The target was a secoisolariciresinol dehydrogenase-like protein from Pentapetalae.

Target sequence: MAATAQVLTSITRRLEGKVALITGAASGIEECTAKLFSQNGAKVVIADVQDELGLSVVEAIGPINSTYVHYDVTNEDDVKNAVDKTISI

Starting minibinder: SNAYNRISEETMDIFIEMAEDLLEELEEEIKAKGKEDSPEAKEALKEAREAVKELKKEKKKAPFYDTNYIGGDPAASAVGLIEQRLQKIAALN

Modelled complex:
Amino acid sequence: MAATAQVLTSITRRLEGKVALITGAASGIEECTAKLFSQNGAKVVIADVQDELGLSVVEAIGPINSTYVHYDVTNEDDVKNAVDKTISI
Amino acid sequence: SNAYNRISEETMDIFIEMAEDLLEELEEEIKAKGKEDSPEAKEALKEAREAVKELKKEKKKAPFYDTNYIGGDPAASAVGLIEQRLQKIAALN
């Protein structure tokens, strides 16, 4: 039955206990990655320059298992802050 | 420079399993939509199959590290690519 299969799939948390920093996660493949990983038990850090879109990804995932950091890859402080946030989780 | 971003072998095995499961779902969704002959579906399958192949090739390149951190690894992008292609096919009429 489809409902039984969904229950079994939702119990499988293959990435439980893992933490992912995902850059570019406000859109595209990286947004899909963030959502998929959180569905499999990971905590995810959404790192992007597109603040509104990135915050909407956090809203979709939920704030217990995700957080957003403003992340410009050319800014050393942003890179450090994103890594520090990820490690703190 | 990439050495400290290496994921564990356990995580790579999980990524391969997830990618293979997603590829199977993509195949089934294309069939369910009747899109086997669509150029878009053929390209999605090609990309997904290549992503699985690259993950398996990457696993052979040891060494791996025992860590719970999985961010920043290109292997994660391969899994996400297959998921995104699946979502594109699922959205077709």

No binding was measured; every structure and outcome here is a computed prediction.

Applied to the starting binder, p.Glu10Ile/p.Phe15Tyr was predicted to disfavor binding. Both positions lay in the binder's first helix. Glu10 had formed a salt bridge with target Lys18, whereas uncharged isoleucine found no lasting partner. Tyr15 rested against target Phe37, as phenylalanine had. The missing charge pair was a plausible cost, though the added hydroxyl may also have mattered. The starting binder remained the incumbent, the best so far.

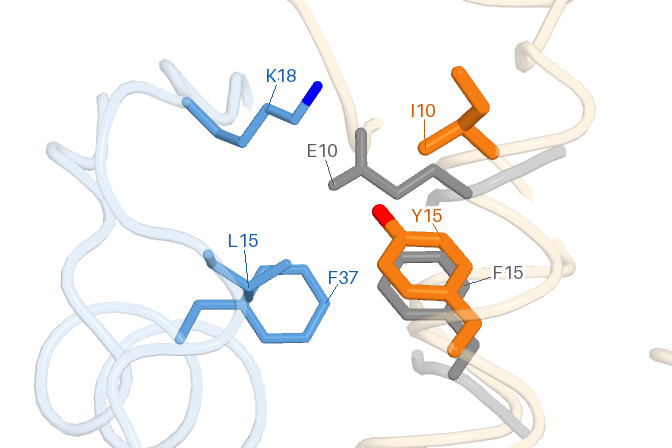
The p.Glu10Ile/p.Phe15Tyr replacements are shown with target Leu15, Lys18 and Phe37, with old side chains gray, new ones orange and target residues blue. The close-ups each come from a single predicted structure, whose polar contacts are dashed; the discussion ignores those that don't recur across predictions.

Introducing p.Ser8Thr/p.Leu81Phe decreased the predicted affinity for the target. Ser8, in a binder loop, had only grazed target Lys18, and threonine made no stable contact. In the third helix, Phe81 met target Ile29 just as leucine had, so the larger ring gained no new partner. Binder Ile14 also lost its packing against target Leu15. Neither replacement was kept.

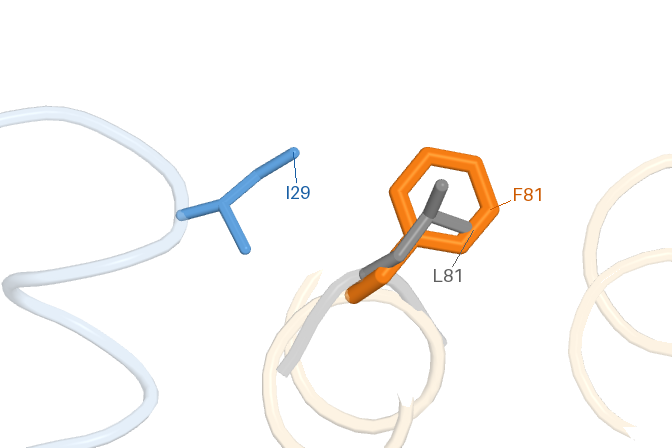
The p.Leu81Phe replacement is shown beside target Ile29.

Predicted binding by the p.Glu25Gln/p.Gly72Ala variant surpassed that of the incumbent. Position 25, in the first helix, had no persistent target contact as either residue. Loop residue Gly72 had made a backbone hydrogen bond with target Leu21, while alanine only brushed target Leu21 and Thr23. Binder Ile70 also lost contact with target Leu15. These contacts did not explain the gain, although alanine may have helped by restricting a flexible loop. Both replacements were carried forward in the new incumbent.

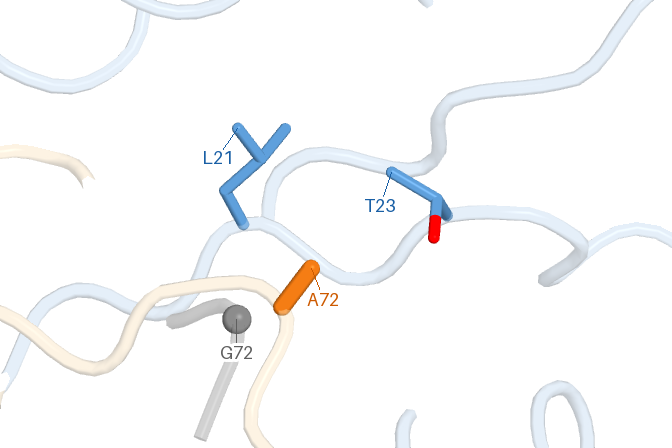
The p.Gly72Ala replacement is shown with target Leu21 and Thr23.

Modelled binding after p.Leu81Ile/p.Arg85Tyr was weaker. In the third helix, Ile81 still packed against target Ile29, but Tyr85 lost arginine's faint touch on that residue. Contacts also disappeared between binder Gln84 and target Cys32, and between binder Met18 and target Phe37, though others formed. Isoleucine branches close to the backbone and suits a helix less well than leucine, which may have contributed. The design was dropped.

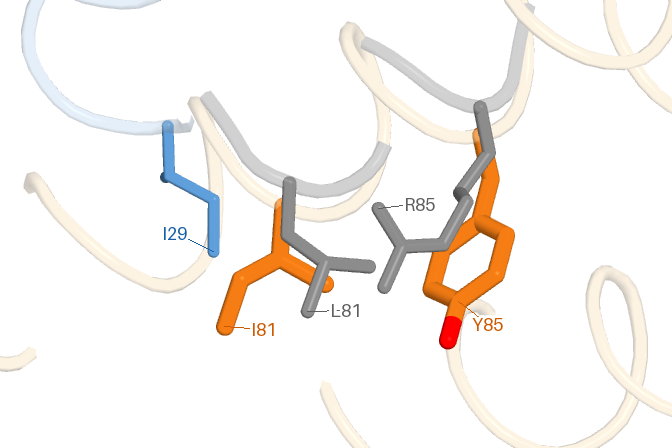
The p.Leu81Ile/p.Arg85Tyr replacements are shown beside target Ile29.

Applied to the incumbent, p.Phe15Tyr/p.Glu17Asp disfavored binding in the prediction. The ring at binder position 15 stayed against target Phe37, and the acid at 17 stayed at the fringe of target Arg14, so the contacts offered little explanation. Tyr15 had now appeared in two weaker designs, suggesting that a hydroxyl fitted this hydrophobic spot poorly, but aspartate's low helix propensity was another candidate. The incumbent stood.

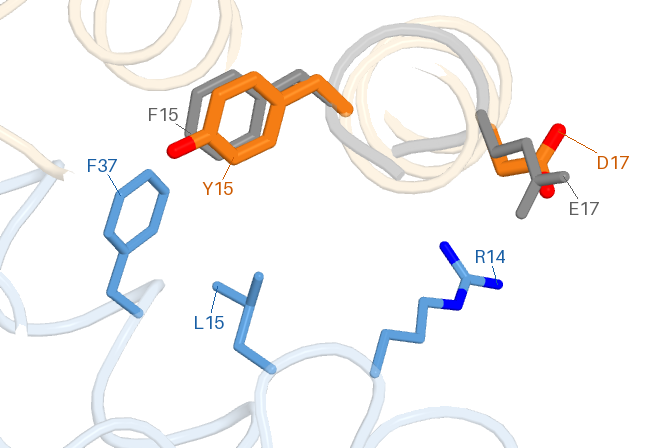
The p.Phe15Tyr/p.Glu17Asp replacements are shown with target Arg14, Leu15 and Phe37.

Introducing p.Asn68Tyr/p.Gln84Ile sharply decreased the computed affinity. Asn68, in the loop before the binder's strand, had packed against target Lys18 and hydrogen-bonded to it, while its backbone paired with target Val19. Tyrosine kept only glancing contact with target Val19 and Ala20, and the salt bridge from binder Glu10 to Lys18 vanished too. Ile84 retained glutamine's partners, target Ile29 and Cys32. The disrupted polar network therefore seemed the likelier cause, and both replacements were discarded.

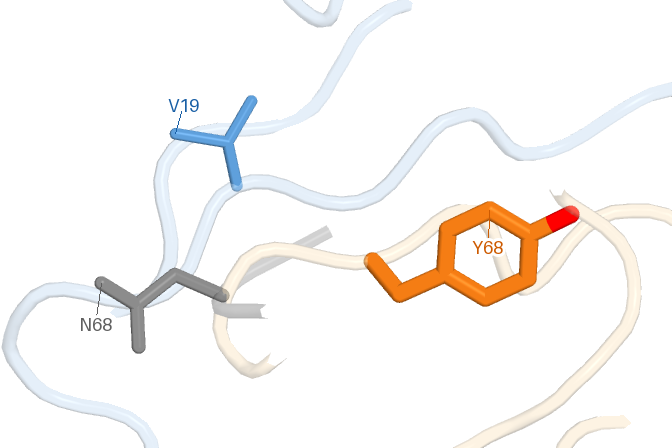
The p.Asn68Tyr replacement is shown near target Val19, with the old binder superimposed on the new pose.

Predicted binding by the p.Ala76Leu/p.Glu83Asn variant trailed far behind that of the incumbent. In the third helix, Ala76 had sat against target Phe37, and leucine reached target Ile22 and Thr33 as well. Asn83 kept glutamate's contact with target Leu36. However, binder Met18 and Val79 both lost Phe37, and binder Leu81 lost target Ile29. Extra bulk in a snug space may have wedged the surfaces apart. The design was set aside.

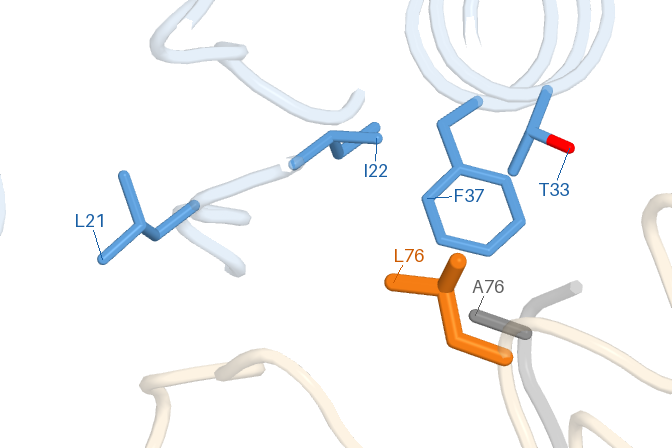
The p.Ala76Leu replacement is shown with target Leu21, Ile22, Thr33 and Phe37.

Binding after p.Leu81Phe/p.Gln87Arg was predicted to be weaker. Binder Phe81 again met target Ile29. Farther along the same helix, Arg87 packed against target Cys32, which glutamine had scarcely reached. No lost contact explained the decline. Every design replacing Leu81 had fallen behind, hinting that leucine's shape fitted best, though each carried a second change. The incumbent was retained.

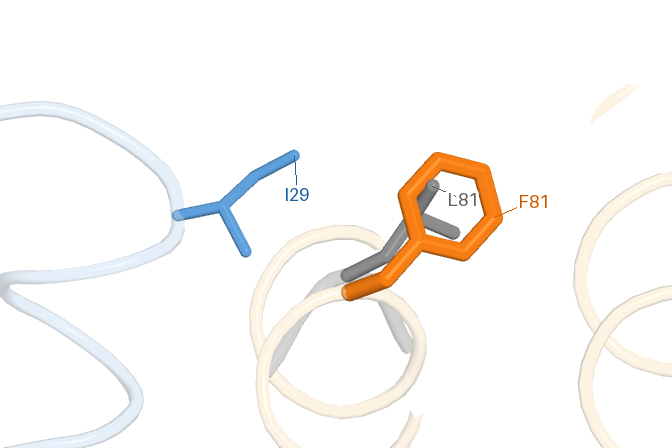
The p.Leu81Phe replacement is shown next to target Ile29.

Applied to the incumbent, p.Val79Arg/p.Gly80Glu was predicted to disfavor binding strongly. Binder Val79 had packed against target Phe37, whereas arginine lay against target Leu36. Gly80 had skimmed target Ile29, Cys32 and Thr33, and glutamate pressed against Ile29. Farther away, hydrogen bonds from binder Asn68 to target Lys18 and from binder Ile70 to target Leu21 were lost. Two long, charged side chains probably suited this close, largely hydrophobic helix contact poorly. Neither was kept.

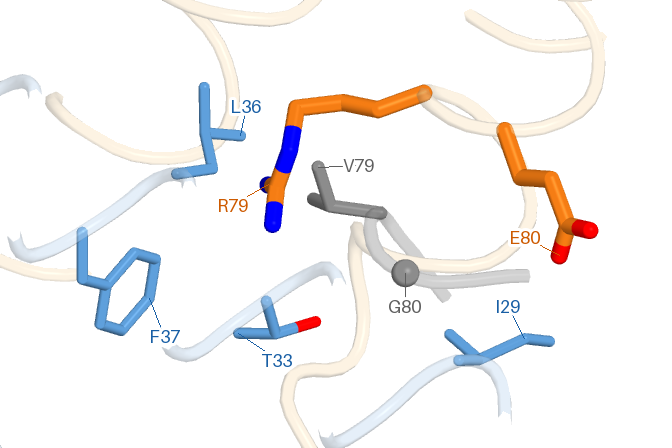
The p.Val79Arg/p.Gly80Glu replacements are shown with target Ile29, Thr33, Leu36 and Phe37.

Introducing p.Ile70Leu/p.Glu83Phe lowered the modelled affinity. Ile70, on the binder's strand, had packed against target Lys18 and Ala20 and made backbone hydrogen bonds with target Val19 and Leu21. Leucine added packing against Val19 and target Phe37 but lost the Leu21 bond. Binder Phe83 extended beyond target Leu36 to Leu8 and Cys32. Broader hydrophobic contact was thus not enough, perhaps because leucine favors a strand less than isoleucine does. The incumbent stayed.

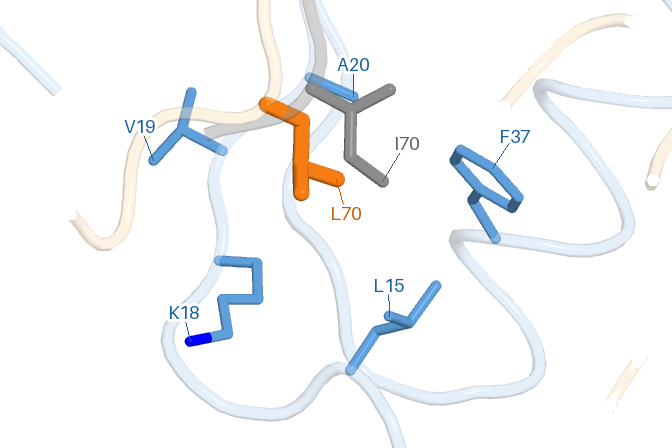
The p.Ile70Leu replacement is shown with target Leu15, Lys18, Val19, Ala20 and Phe37.

Computed binding by the p.Ile70Met/p.Ser77Pro variant trailed that of the incumbent. Binder Met70 preserved both backbone hydrogen bonds and additionally reached target Leu15 and Phe37. In the third helix, Ser77 had lightly touched target Ile29, Glu30 and Thr33, and proline lost only the touch on Glu30. The contacts gave no clear reason, but methionine's flexibility or proline's constraint on the backbone could have carried a cost. Both were left behind.

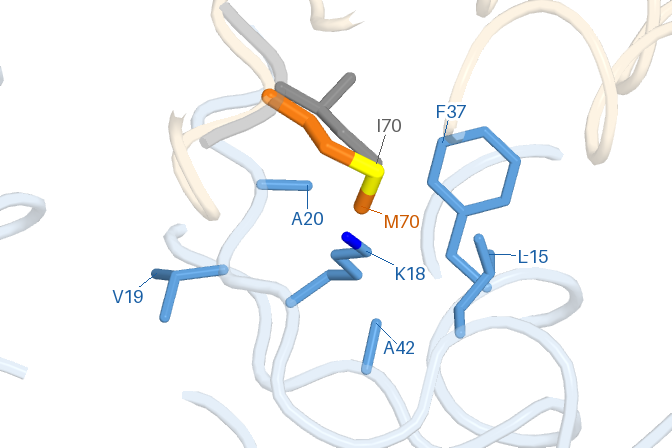
The p.Ile70Met replacement is shown with target Leu15, Lys18, Val19, Ala20, Phe37 and Ala42.

Predicted binding after p.Pro39Glu/p.Gly71Ile was stronger. Position 39, in the binder's second helix, had no consistent target contact before or after. On the strand, Gly71 had hardly touched target Leu21, whereas isoleucine packed against both Leu21 and Thr86. Binder Ala72 also regained its backbone hydrogen bond with Leu21. A branched, strand-favoring side chain plausibly filled empty space and steadied the pairing, although Glu39 could have helped indirectly. This design became the incumbent, with both replacements.

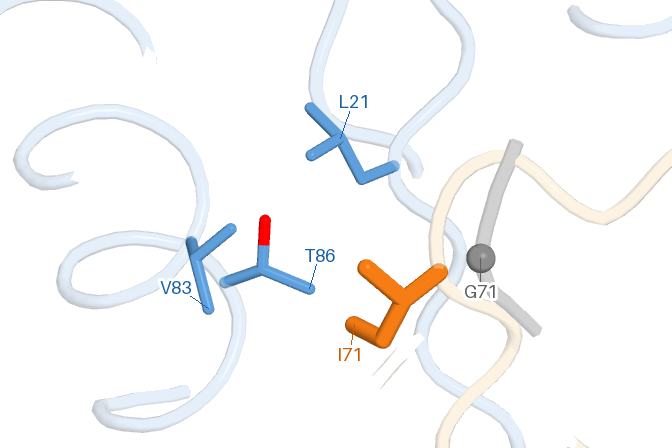
The p.Gly71Ile replacement is shown with target Leu21, Val83 and Thr86.

Applied to this incumbent, p.Leu22Arg/p.Tyr69Glu was expected to disfavor binding. Position 22, in the first helix, stayed at the edge of target Leu36. On the strand, Tyr69 had covered target Val19, Thr86 and Ile87 and hydrogen-bonded to the Ile87 backbone. Glutamate kept only the packing against Ile87, and binder Asp21 lost its salt bridge with target Arg14. A charged group was probably a poor substitute for the ring on this mostly nonpolar surface. The design was not adopted.

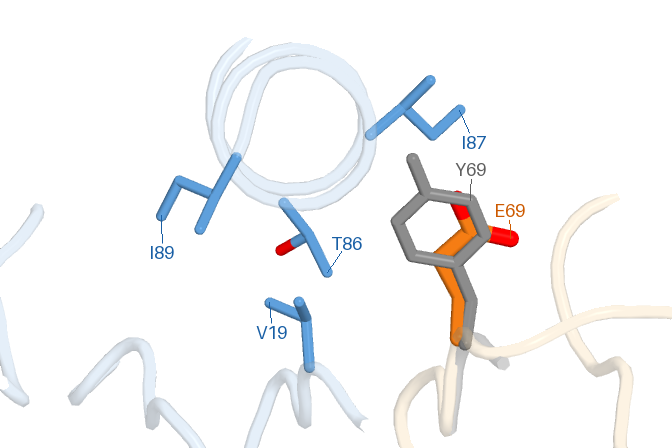
The p.Tyr69Glu replacement is shown with target Val19, Thr86, Ile87 and Ile89.

Introducing p.Ile14Phe/p.Gln84Met greatly decreased the predicted affinity. Binder Phe14 kept isoleucine's contacts with target Arg14 and Leu15 and added Asn40. Binder Met84 kept target Ile29 and Cys32 and added Gly28. Yet binder Met18 lost Leu15, and the salt bridge to Arg14 passed from binder Asp21 to Glu17. The larger ring may have unsettled the seating of the first helix, though its effect could not be separated from methionine's. The incumbent held.

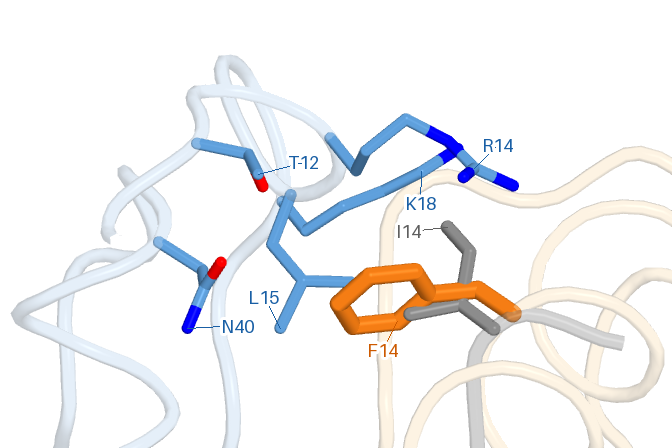
The p.Ile14Phe replacement is shown with target Thr12, Arg14, Leu15, Lys18 and Asn40.

Modelled binding by the p.Tyr4Trp/p.Gln84Lys variant resembled that of the incumbent. Tyr4, in a binder loop, had rested on target Val83, while tryptophan found no regular partner. Binder Lys84 kept target Ile29 and Cys32 and reached Gly28. Like glutamine, lysine can pack with its stem while leaving a polar tip in water. Either both replacements were tolerated or their effects cancelled, and neither was carried forward.

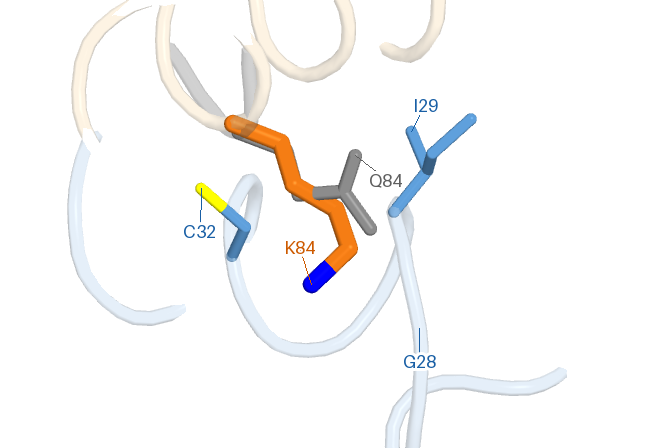
The p.Gln84Lys replacement is shown with target Gly28, Ile29 and Cys32.

Binding after p.Ile70Tyr/p.Val79Tyr was predicted to be much weaker. Binder Tyr70 kept its backbone bonds with target Val19 and Leu21 but lost the packing against target Lys18 and Ala20. Binder Tyr79 spread from target Phe37 onto Thr33 and Leu36. The binder shifted on the target, and its Tyr69 lost the hydrogen bond to target Ile87. The two rings apparently needed more room than the original arrangement allowed. The design was rejected.

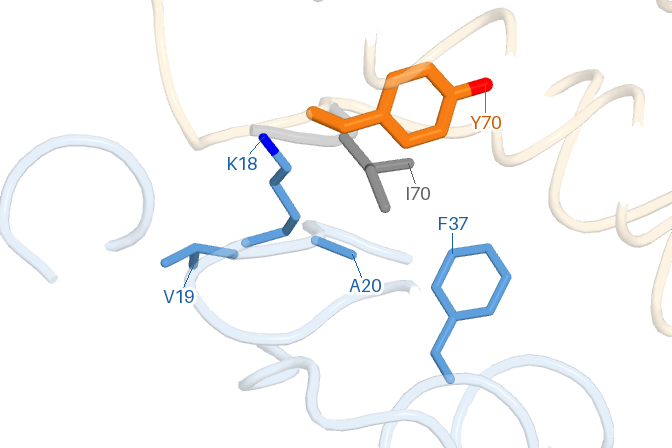
The p.Ile70Tyr replacement is shown with target Lys18, Val19, Ala20 and Phe37.

Applied to the incumbent, p.Asn68Gln/p.Ile70Leu strongly disfavored computed binding. Binder Gln68 kept the backbone bond with target Val19 but lost both its packing and its hydrogen bond with target Lys18. Binder Leu70 retained its backbone bonds and target Ala20, but traded Lys18 for Phe37. The salt bridge from binder Glu10 to Lys18 broke too, although binder Thr11 gained a hydrogen bond there. Glutamine is only one carbon longer than asparagine, so this network may have depended on precise reach. The incumbent was unchanged.

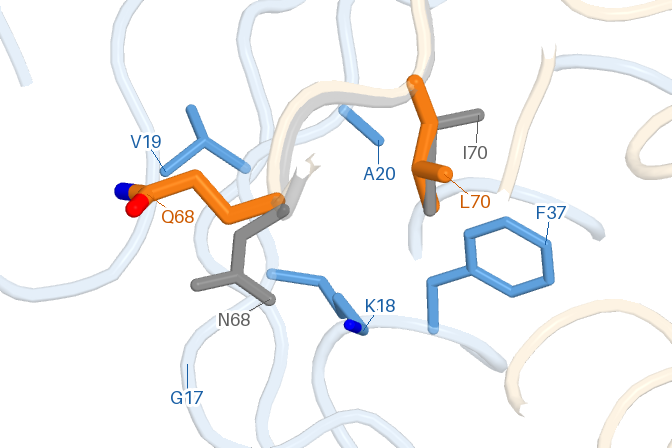
The p.Asn68Gln/p.Ile70Leu replacements are shown with target Gly17, Lys18, Val19, Ala20 and Phe37.

The best design overall was therefore the one carrying p.Glu25Gln/p.Pro39Glu/p.Gly71Ile/p.Gly72Ala. Its predicted binding was far better than that of the starting binder, and its interface was modelled with confidence.

Final sequence: SNAYNRISEETMDIFIEMAEDLLEQLEEEIKAKGKEDSEEAKEALKEAREAVKELKKEKKKAPFYDTNYIIADPAASAVGLIEQRLQKIAALN

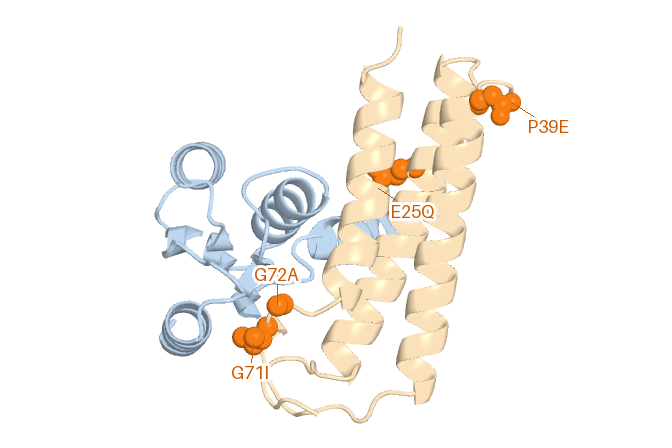
The whole final complex is shown with the target pale blue, the binder pale orange and the side chains that differ from the start as orange spheres.

Because replacements came in pairs, preferences at single positions remained inferences. The predictions favored a binder strand paired through its backbone with target Val19 and Leu21. Along it, they favored aromatic Tyr69 over target Val19, Thr86 and Ile87, branched hydrophobic Ile70 and Ile71 against target Ala20 and Leu21 respectively, and Ala72 in the following loop. Target Lys18 was best served by a short amide at binder position 68 and an acid at 10, and target Arg14 paired with an acid at 21.

Around target Leu15, Leu36 and Phe37, the predictions favored the binder's hydrophobic Ile14, Phe15 and Met18, together with compact Ala76 and Val79. Facing target Ile29 and Cys32, they favored glycine at 80, leucine at 81 and a long, polar-tipped residue at 84. They argued against bulk or charge in the tight spaces at 76, 79 and 80, against larger rings at 14, 15, 70 and 81, and against disturbing the network around target Lys18. Added contacts often accompanied weaker predicted binding, so the favored approach was to fill open space beside the paired strand while preserving the existing fit.